# Recognising the acidic surface of a HicB-like antitoxin

An acidic protein surface poses a chemical problem: carboxylates are costly to take out of water, so a binder must offer them polar partners while covering the nonpolar groups in between. Here the surface belongs to a bacterial HicB-like antitoxin domain-containing protein, and the binder is an antibody Fv. All structures and effects described are computed predictions, with no binding measurements behind them.

Target sequence: MKLSVVLERSEEGGYSVFVPSLPGCISEGETKEEALENIREAIQLYLEPVEDDMGFGPNAEIAELAL

Starting design: VH: EVQLVESGGGLVQPGGSLRLSCAASGFTSRILLENWVRQAPGKGLEWVGEIGNRISGYTTHYAESVKGRFTISRDDSKNSLYLQMNSLKTEDTAVYYCARWPPGFMVSLSKRSQEVPWGQGTTVTVSS VL: DIVMTQTPLSLSVTPGQPASISCKSSQSLQYAKGRYGLNWVLQKPGQSPQRLIYEASNRASGVPDRFSGSGSGTDFTLKISRVEAEDVGVYYCMQTLYGATFGQGTKLEIK

A model of the two together, with the target as the first chain:
Amino acid sequence: MKLSVVLERSEEGGYSVFVPSLPGCISEGETKEEALENIREAIQLYLEPVEDDMGFGPNAEIAELAL
Amino acid sequence: EVQLVESGGGLVQPGGSLRLSCAASGFTSRILLENWVRQAPGKGLEWVGEIGNRISGYTTHYAESVKGRFTISRDDSKNSLYLQMNSLKTEDTAVYYCARWPPGFMVSLSKRSQEVPWGQGTTVTVSS
Amino acid sequence: DIVMTQTPLSLSVTPGQPASISCKSSQSLQYAKGRYGLNWVLQKPGQSPQRLIYEASNRASGVPDRFSGSGSGTDFTLKISRVEAEDVGVYYCMQTLYGATFGQGTKLEIK
């Protein structure tokens, strides 16, 4: 799967990085390489389910889609 | 090396208004949530509200006790955070701190993001 | 609204002895696998609050290694392996996932 990320250079140094298609998925790094490594980790964590903390109603059904 | 400095506190009558400022100096991240936290005399810490970064659209959230009366804004070009307080009540009497911390999905941070100390606070007294 | 409950609310500790503070939240603070939006903050007498622990278990820069955080889900603990006189103050747990919420605070004193 390919996701686009946006890097922004700060005048103070370093980079902020976010994923436009994943609202709230944001990271940063001192270099481009660090920022990209960090956002990759954030994307993986963002997409992992946190099922033990989710409450579903009695009529809910969980289904999985291969993408 | 990063410093947060609050200003604008003072004595005001109930129903009055004040505007607080928080200036950041040194190197600081612009992706952190920027927050106001207050402490009434002899009491614990109470969160007032937050403003998100530019990427999130500067989204604001407020504690129920201040909704509709307080407005948070930020100016990234001046490294400044503001709290406009209207319709002040005696229960708003407190030391007001600005503070920064990561948004909830941010899992890898620079030292700059992790090393932002709290400000020293500015005192607001709402009294007749 | 999330409720953060600290126990105990007051500690009196002999210098050199350990201390432990519990923090419970009314709902899970997990935001990703193994990641939690829980922080510990210390306010020393007459000072501004300072960050001790972020993401449940990570010490902030400059925080001595006698401080450690642990826990998951709704149950978190701050431990001080050997309390020193400079550790006096009020310790707060703070969640930062849904706005922010502080616990009531735990006052640590030296006896």

Binder residues are marked VH or VL, and unmarked residues are the target's. Numbering is sequential along each chain and follows no antibody scheme. Each step is compared with the baseline, the best design up to that point.

## CDR-H3 and CDR-H1 along the strand and helix

Step 1 makes the replacement VH Leu109Thr in CDR-H3, where leucine only grazes Glu28. The variant's predicted grip on the target is tighter than before. Threonine hydrogen-bonds to Glu34 and Asn38 on a helix, although VH Ser108 loses its packing against Asn38 and VH Ser110 its hydrogen bond to Glu28. A small hydroxyl-bearing side chain probably suits this polar patch better than a hydrocarbon does. The variant becomes the baseline.

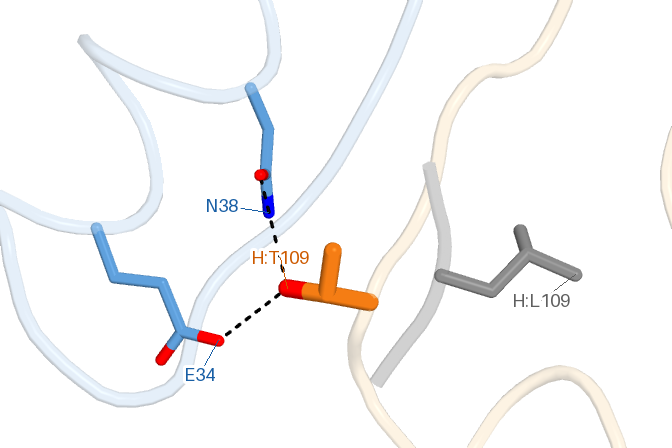
VH Leu109Thr beside Glu34 and Asn38, with the old side chain gray, the new one orange and target residues blue. In every panel, a dashed line is a polar contact in that particular model; a bond that most other predictions lack is treated as absent in the text.

Step 2 pairs VH Ile31Asn in CDR-H1 with VH Met106Phe in CDR-H3. The isoleucine lies against the strand residues Ile26, Ser27 and Glu28, and the methionine against Ile26 and Glu28. Once both replacements are in the sequence, computed affinity is higher.

Asparagine stays against Ile26 and hydrogen-bonds to Ser16 and Glu28, while phenylalanine covers Ile26 through Glu28. VH Arg30 gains a salt bridge to Glu11, and both it and VH Arg112 now rest on Glu12. Polar pairing and broader packing may each contribute, but their shares cannot be separated. Both replacements are carried forward.

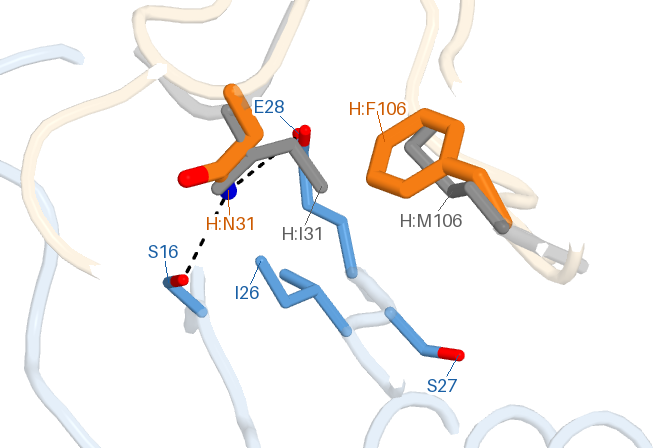
VH Ile31Asn and VH Met106Phe with Ser16, Ile26, Ser27 and Glu28.

Step 3 introduces VH Ser108His, where serine sits against Glu28. The replacement is expected to weaken the complex greatly. Histidine merely brushes Ile26 and Ser27, VH Arg30 and VH Arg112 stop packing against Glu12, and the latter loses its hydrogen bond to the Gly13 backbone. The ring is probably too bulky for this position, and serine stays.

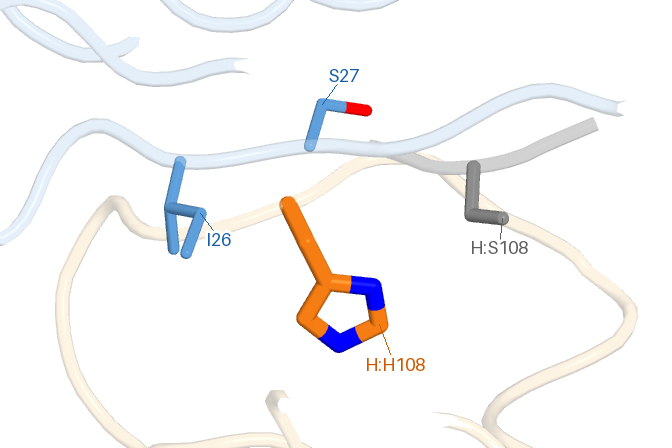
VH Ser108His beside Ile26 and Ser27.

Step 4 combines VH Arg30Tyr and VH Val107Ser. The arginine forms salt bridges with Glu11 and Glu12. The valine hydrogen-bonds through its backbone to Ser27 and Glu28 and nestles against Asn38, Glu41 and Ala42. All told, the variant is predicted to bind far more weakly.

No reliable pose emerges, so the new contacts are unknown. Losing a complementary charge, losing nonpolar packing against the helix, or both could be responsible. Neither replacement is kept.

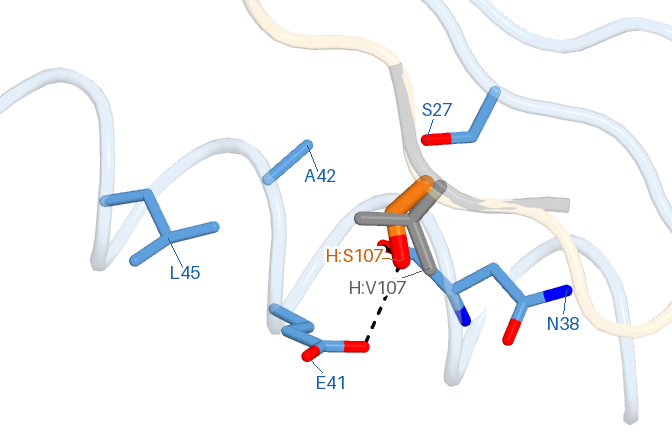
VH Val107Ser with Ser27, Asn38, Glu41, Ala42 and Leu45.

## Charged positions in CDR-L1 and CDR-H2

Step 5 makes VL Lys33Arg in CDR-L1, where lysine leans on the loop residue Glu48. The variant is predicted to bind about equally well. Arginine keeps that contact and adds a salt bridge to it, while VH Arg30 and VH Arg112 lose their packing against Glu12. The changes may cancel, or the ion pair may only repay the cost of shedding water. Lysine is retained.

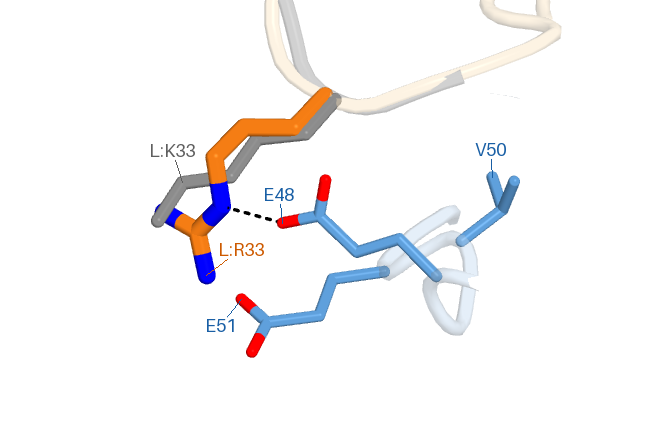
VL Lys33Arg near Glu48, Val50 and Glu51.

Step 6 is VH Arg54Tyr in CDR-H2, where arginine forms a salt bridge with Glu8. The variant's modelled grip is looser than before. Tyrosine touches Glu8 and hydrogen-bonds to it, but VH Arg30 loses its salt bridges to Glu11 and Glu12. A neutral donor seems a poor substitute for positive charge among these clustered acids, and the baseline stands.

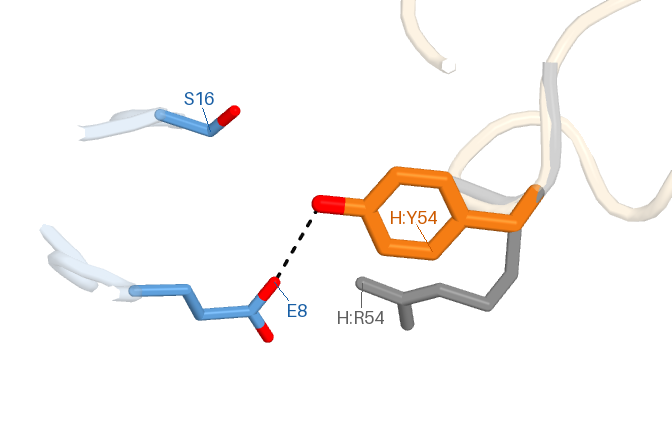
VH Arg54Tyr beside Glu8 and Ser16.

## Around Gly24 and Ile26

Step 7 places VH Gly104Pro in CDR-H3, where glycine makes only glancing contact with Gly24. With proline in the sequence, predicted affinity is higher. Contact with Gly24 remains marginal, so the contacts do not explain the gain. Proline restricts backbone rotation and may help hold the loop in its bound shape. It joins the baseline.

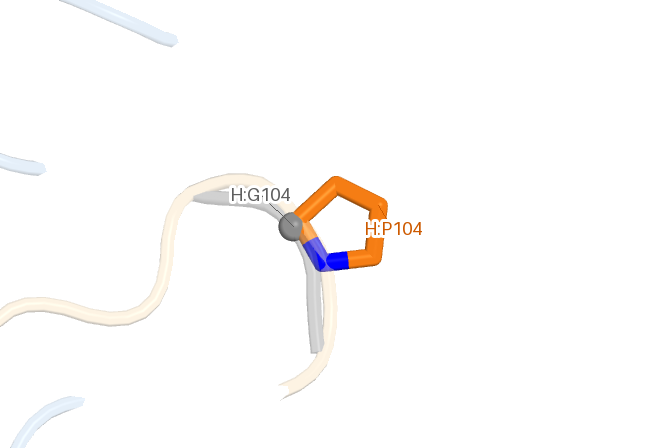
VH Gly104Pro, with no target residue close enough to be drawn.

Step 8 makes VH Asn53Asp in CDR-H2, where asparagine just reaches Ile26. The replacement is expected to leave the strength of the complex essentially unchanged. Aspartate is equally peripheral, which may be why its negative charge is tolerated. The baseline keeps asparagine.

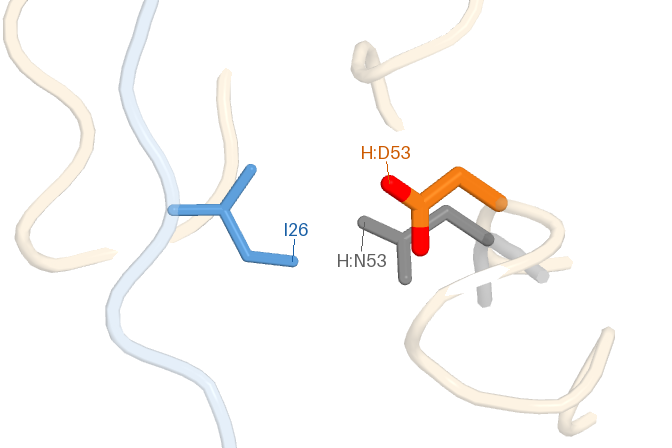
VH Asn53Asp near Ile26.

Step 9 tests VH Phe106Gln, exchanging the ring that covers Ile26, Ser27 and Glu28. Overall, the variant's computed binding is much weaker. Glutamine only skims those residues, and the backbone of VH Lys111 loses a hydrogen bond to Glu30. A flexible polar chain apparently cannot stand in for a broad nonpolar face, so phenylalanine remains.

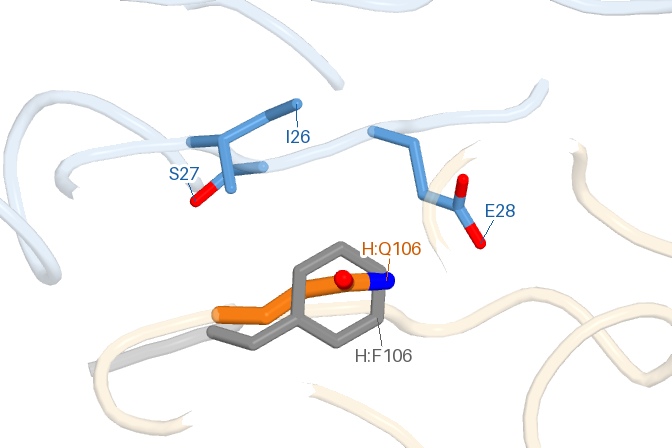
VH Phe106Gln with Ile26, Ser27 and Glu28.

## The Glu12 loop and neighbouring strands

Step 10 is VH Phe27Thr in CDR-H1, where phenylalanine rests on Glu12. The variant probably binds about equally well, according to the prediction. Threonine meets the same residue, suggesting that this contact needs no aromatic ring. The baseline is unchanged.

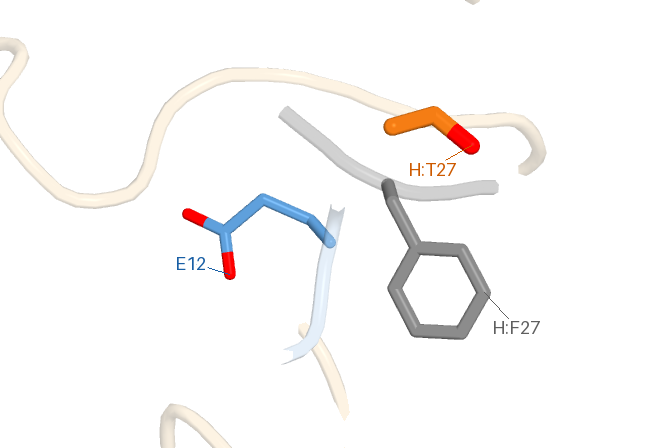
VH Phe27Thr beside Glu12.

Step 11 introduces VH Ser29His, where serine hydrogen-bonds to Glu28. The predicted grip on the target is looser than the baseline's. Histidine finds no stable partner, VH Lys111 loses its bond to Glu30, and VH Arg112 lets go of Glu12 and Gly13. The short hydroxyl probably fits a polar network that the larger ring disturbs. Serine is kept.

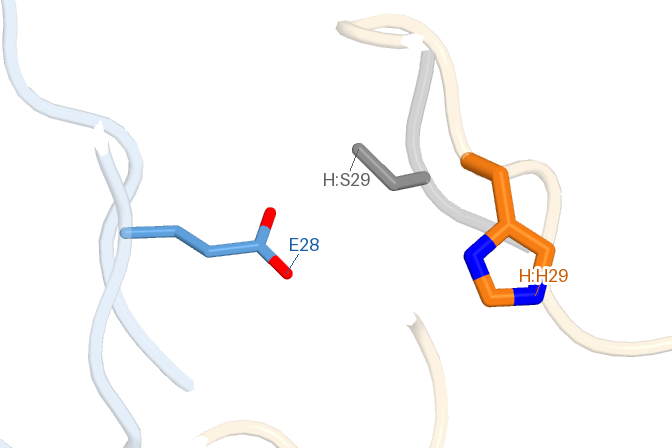
VH Ser29His near Glu28.

Step 12 joins VH Asn31Ile to VH Phe106Ile. The asparagine hydrogen-bonds to Ser16 and Glu28 and touches Ile26, while the phenylalanine spans Ile26 through Glu28. Once both isoleucines are present, modelled affinity is far lower.

VH Ile31 lies against Ile26 and Glu28 without the hydrogen bonds, VH Ile106 scarcely reaches Ile26, and the bond from VH Lys111 to Glu30 disappears. Nonpolar character alone seems insufficient along this strand, though neither replacement can be blamed individually. Both are dropped.

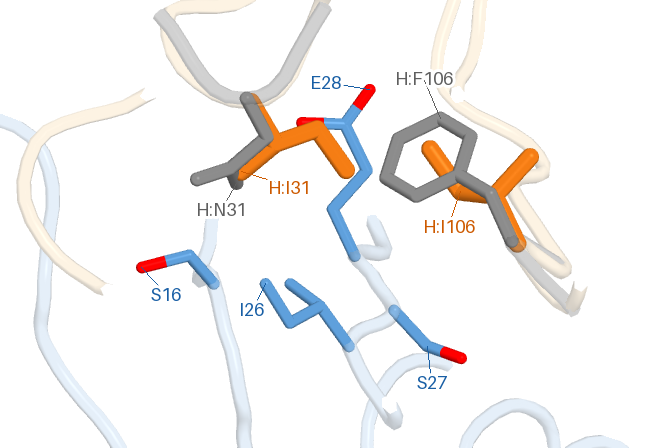
VH Asn31Ile and VH Phe106Ile with Ser16, Ile26, Ser27 and Glu28.

Step 13 makes VH Ile55Val in CDR-H2, where isoleucine sits on the nonpolar pair Phe18 and Ile26. The complex is expected to be about as strong as before. Valine reaches both partners, so the extra carbon appears dispensable. Isoleucine remains in the baseline.

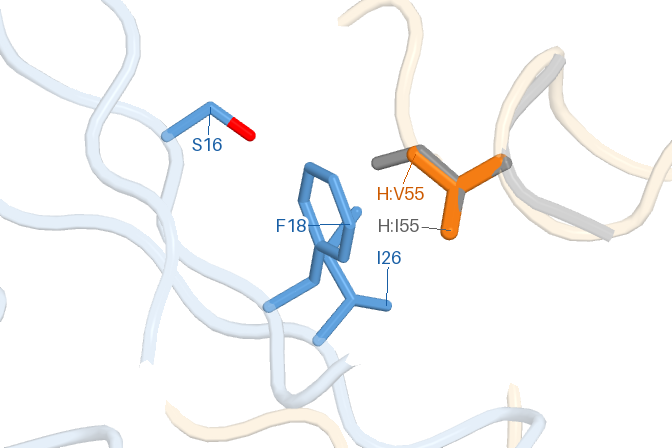
VH Ile55Val with Ser16, Phe18 and Ile26.

Step 14 returns to the ring resting on Glu12 with VH Phe27Asp. All told, predicted binding is little different. Aspartate still contacts Glu12 despite their like charges. Together with the threonine result, this suggests a permissive position, perhaps screened by water. The replacement is not carried forward.

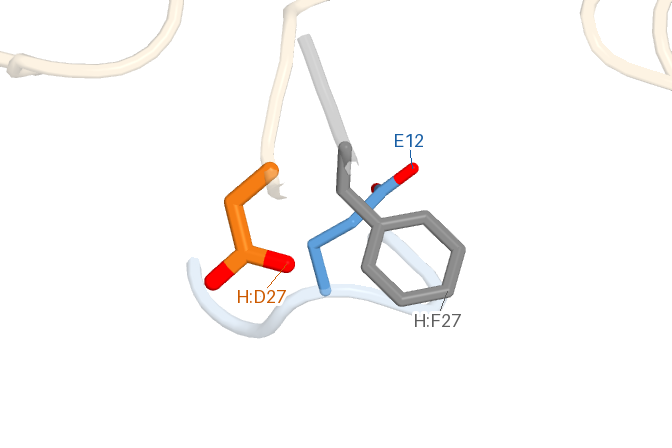
VH Phe27Asp beside Glu12.

## The helical patch at Leu45 and Tyr46

Step 15 is VH Phe105Arg in CDR-H3, where phenylalanine lies against Leu45 and Tyr46. The variant is predicted to bind worse. Arginine touches Leu45 and hydrogen-bonds to its backbone, but contact with Tyr46 is lost. VL Ala32 also leaves Leu45, and VL Lys33 trades its packing against Glu48 for a backbone hydrogen bond. This patch seems to prefer nonpolar cover to added charge, and phenylalanine stays.

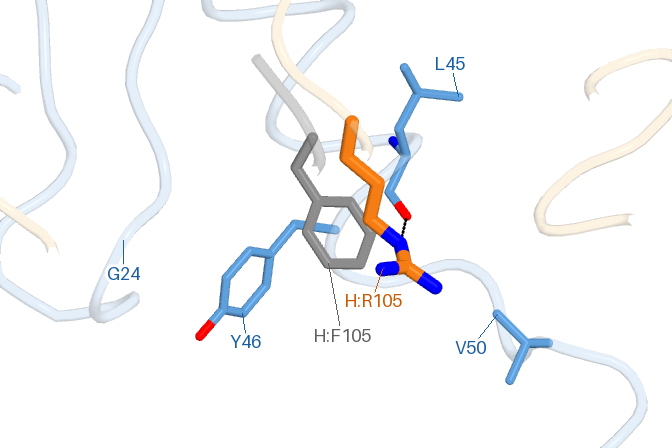
VH Phe105Arg with Gly24, Leu45, Tyr46 and Val50.

## The interface as a whole

The best design of the series carries VH Ile31Asn, VH Gly104Pro, VH Met106Phe and VH Leu109Thr. It is predicted to bind far better than the starting design, with moderate confidence in the modelled interface.

Final design: VH: EVQLVESGGGLVQPGGSLRLSCAASGFTSRNLLENWVRQAPGKGLEWVGEIGNRISGYTTHYAESVKGRFTISRDDSKNSLYLQMNSLKTEDTAVYYCARWPPPFFVSTSKRSQEVPWGQGTTVTVSS VL: DIVMTQTPLSLSVTPGQPASISCKSSQSLQYAKGRYGLNWVLQKPGQSPQRLIYEASNRASGVPDRFSGSGSGTDFTLKISRVEAEDVGVYYCMQTLYGATFGQGTKLEIK

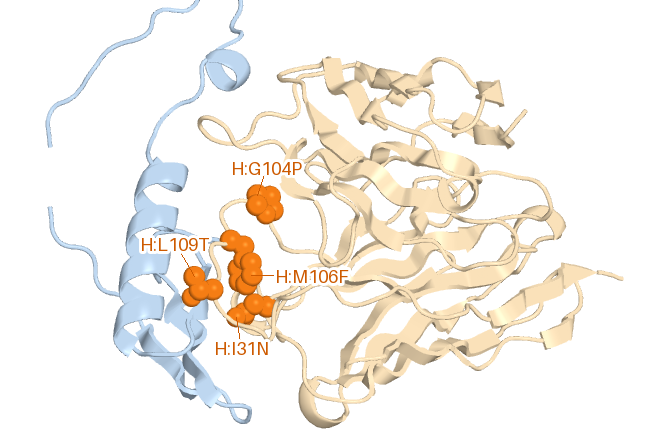
The final complex, with the target pale blue, the binder pale orange and side chains that differ from the start as orange spheres.

The predictions favor an interface centred on the strand from Ile26 to Glu28. VH Phe106 covers it with an aromatic face, VH Val107 binds it through the backbone while touching the helix, and the compact polar residues VH Ser29, VH Asn31 and VH Ser108 hydrogen-bond to Glu28. The evidence for VH positions 31 and 107, as for VH Arg30, comes only from paired replacements.

Around this core, they favor proline at VH 104, a small hydroxyl-bearing residue at VH 109, positive charge at VH 30 and VH 54, and nonpolar side chains at VH 55 and VH 105. VH 27, VH 53 and VL 33 tolerate the alternatives tried. The changes to avoid are bulky rings in place of the serines beside Glu28, loss of the arginines facing Glu8 and Glu11, and polar or charged side chains in place of the CDR-H3 phenylalanines.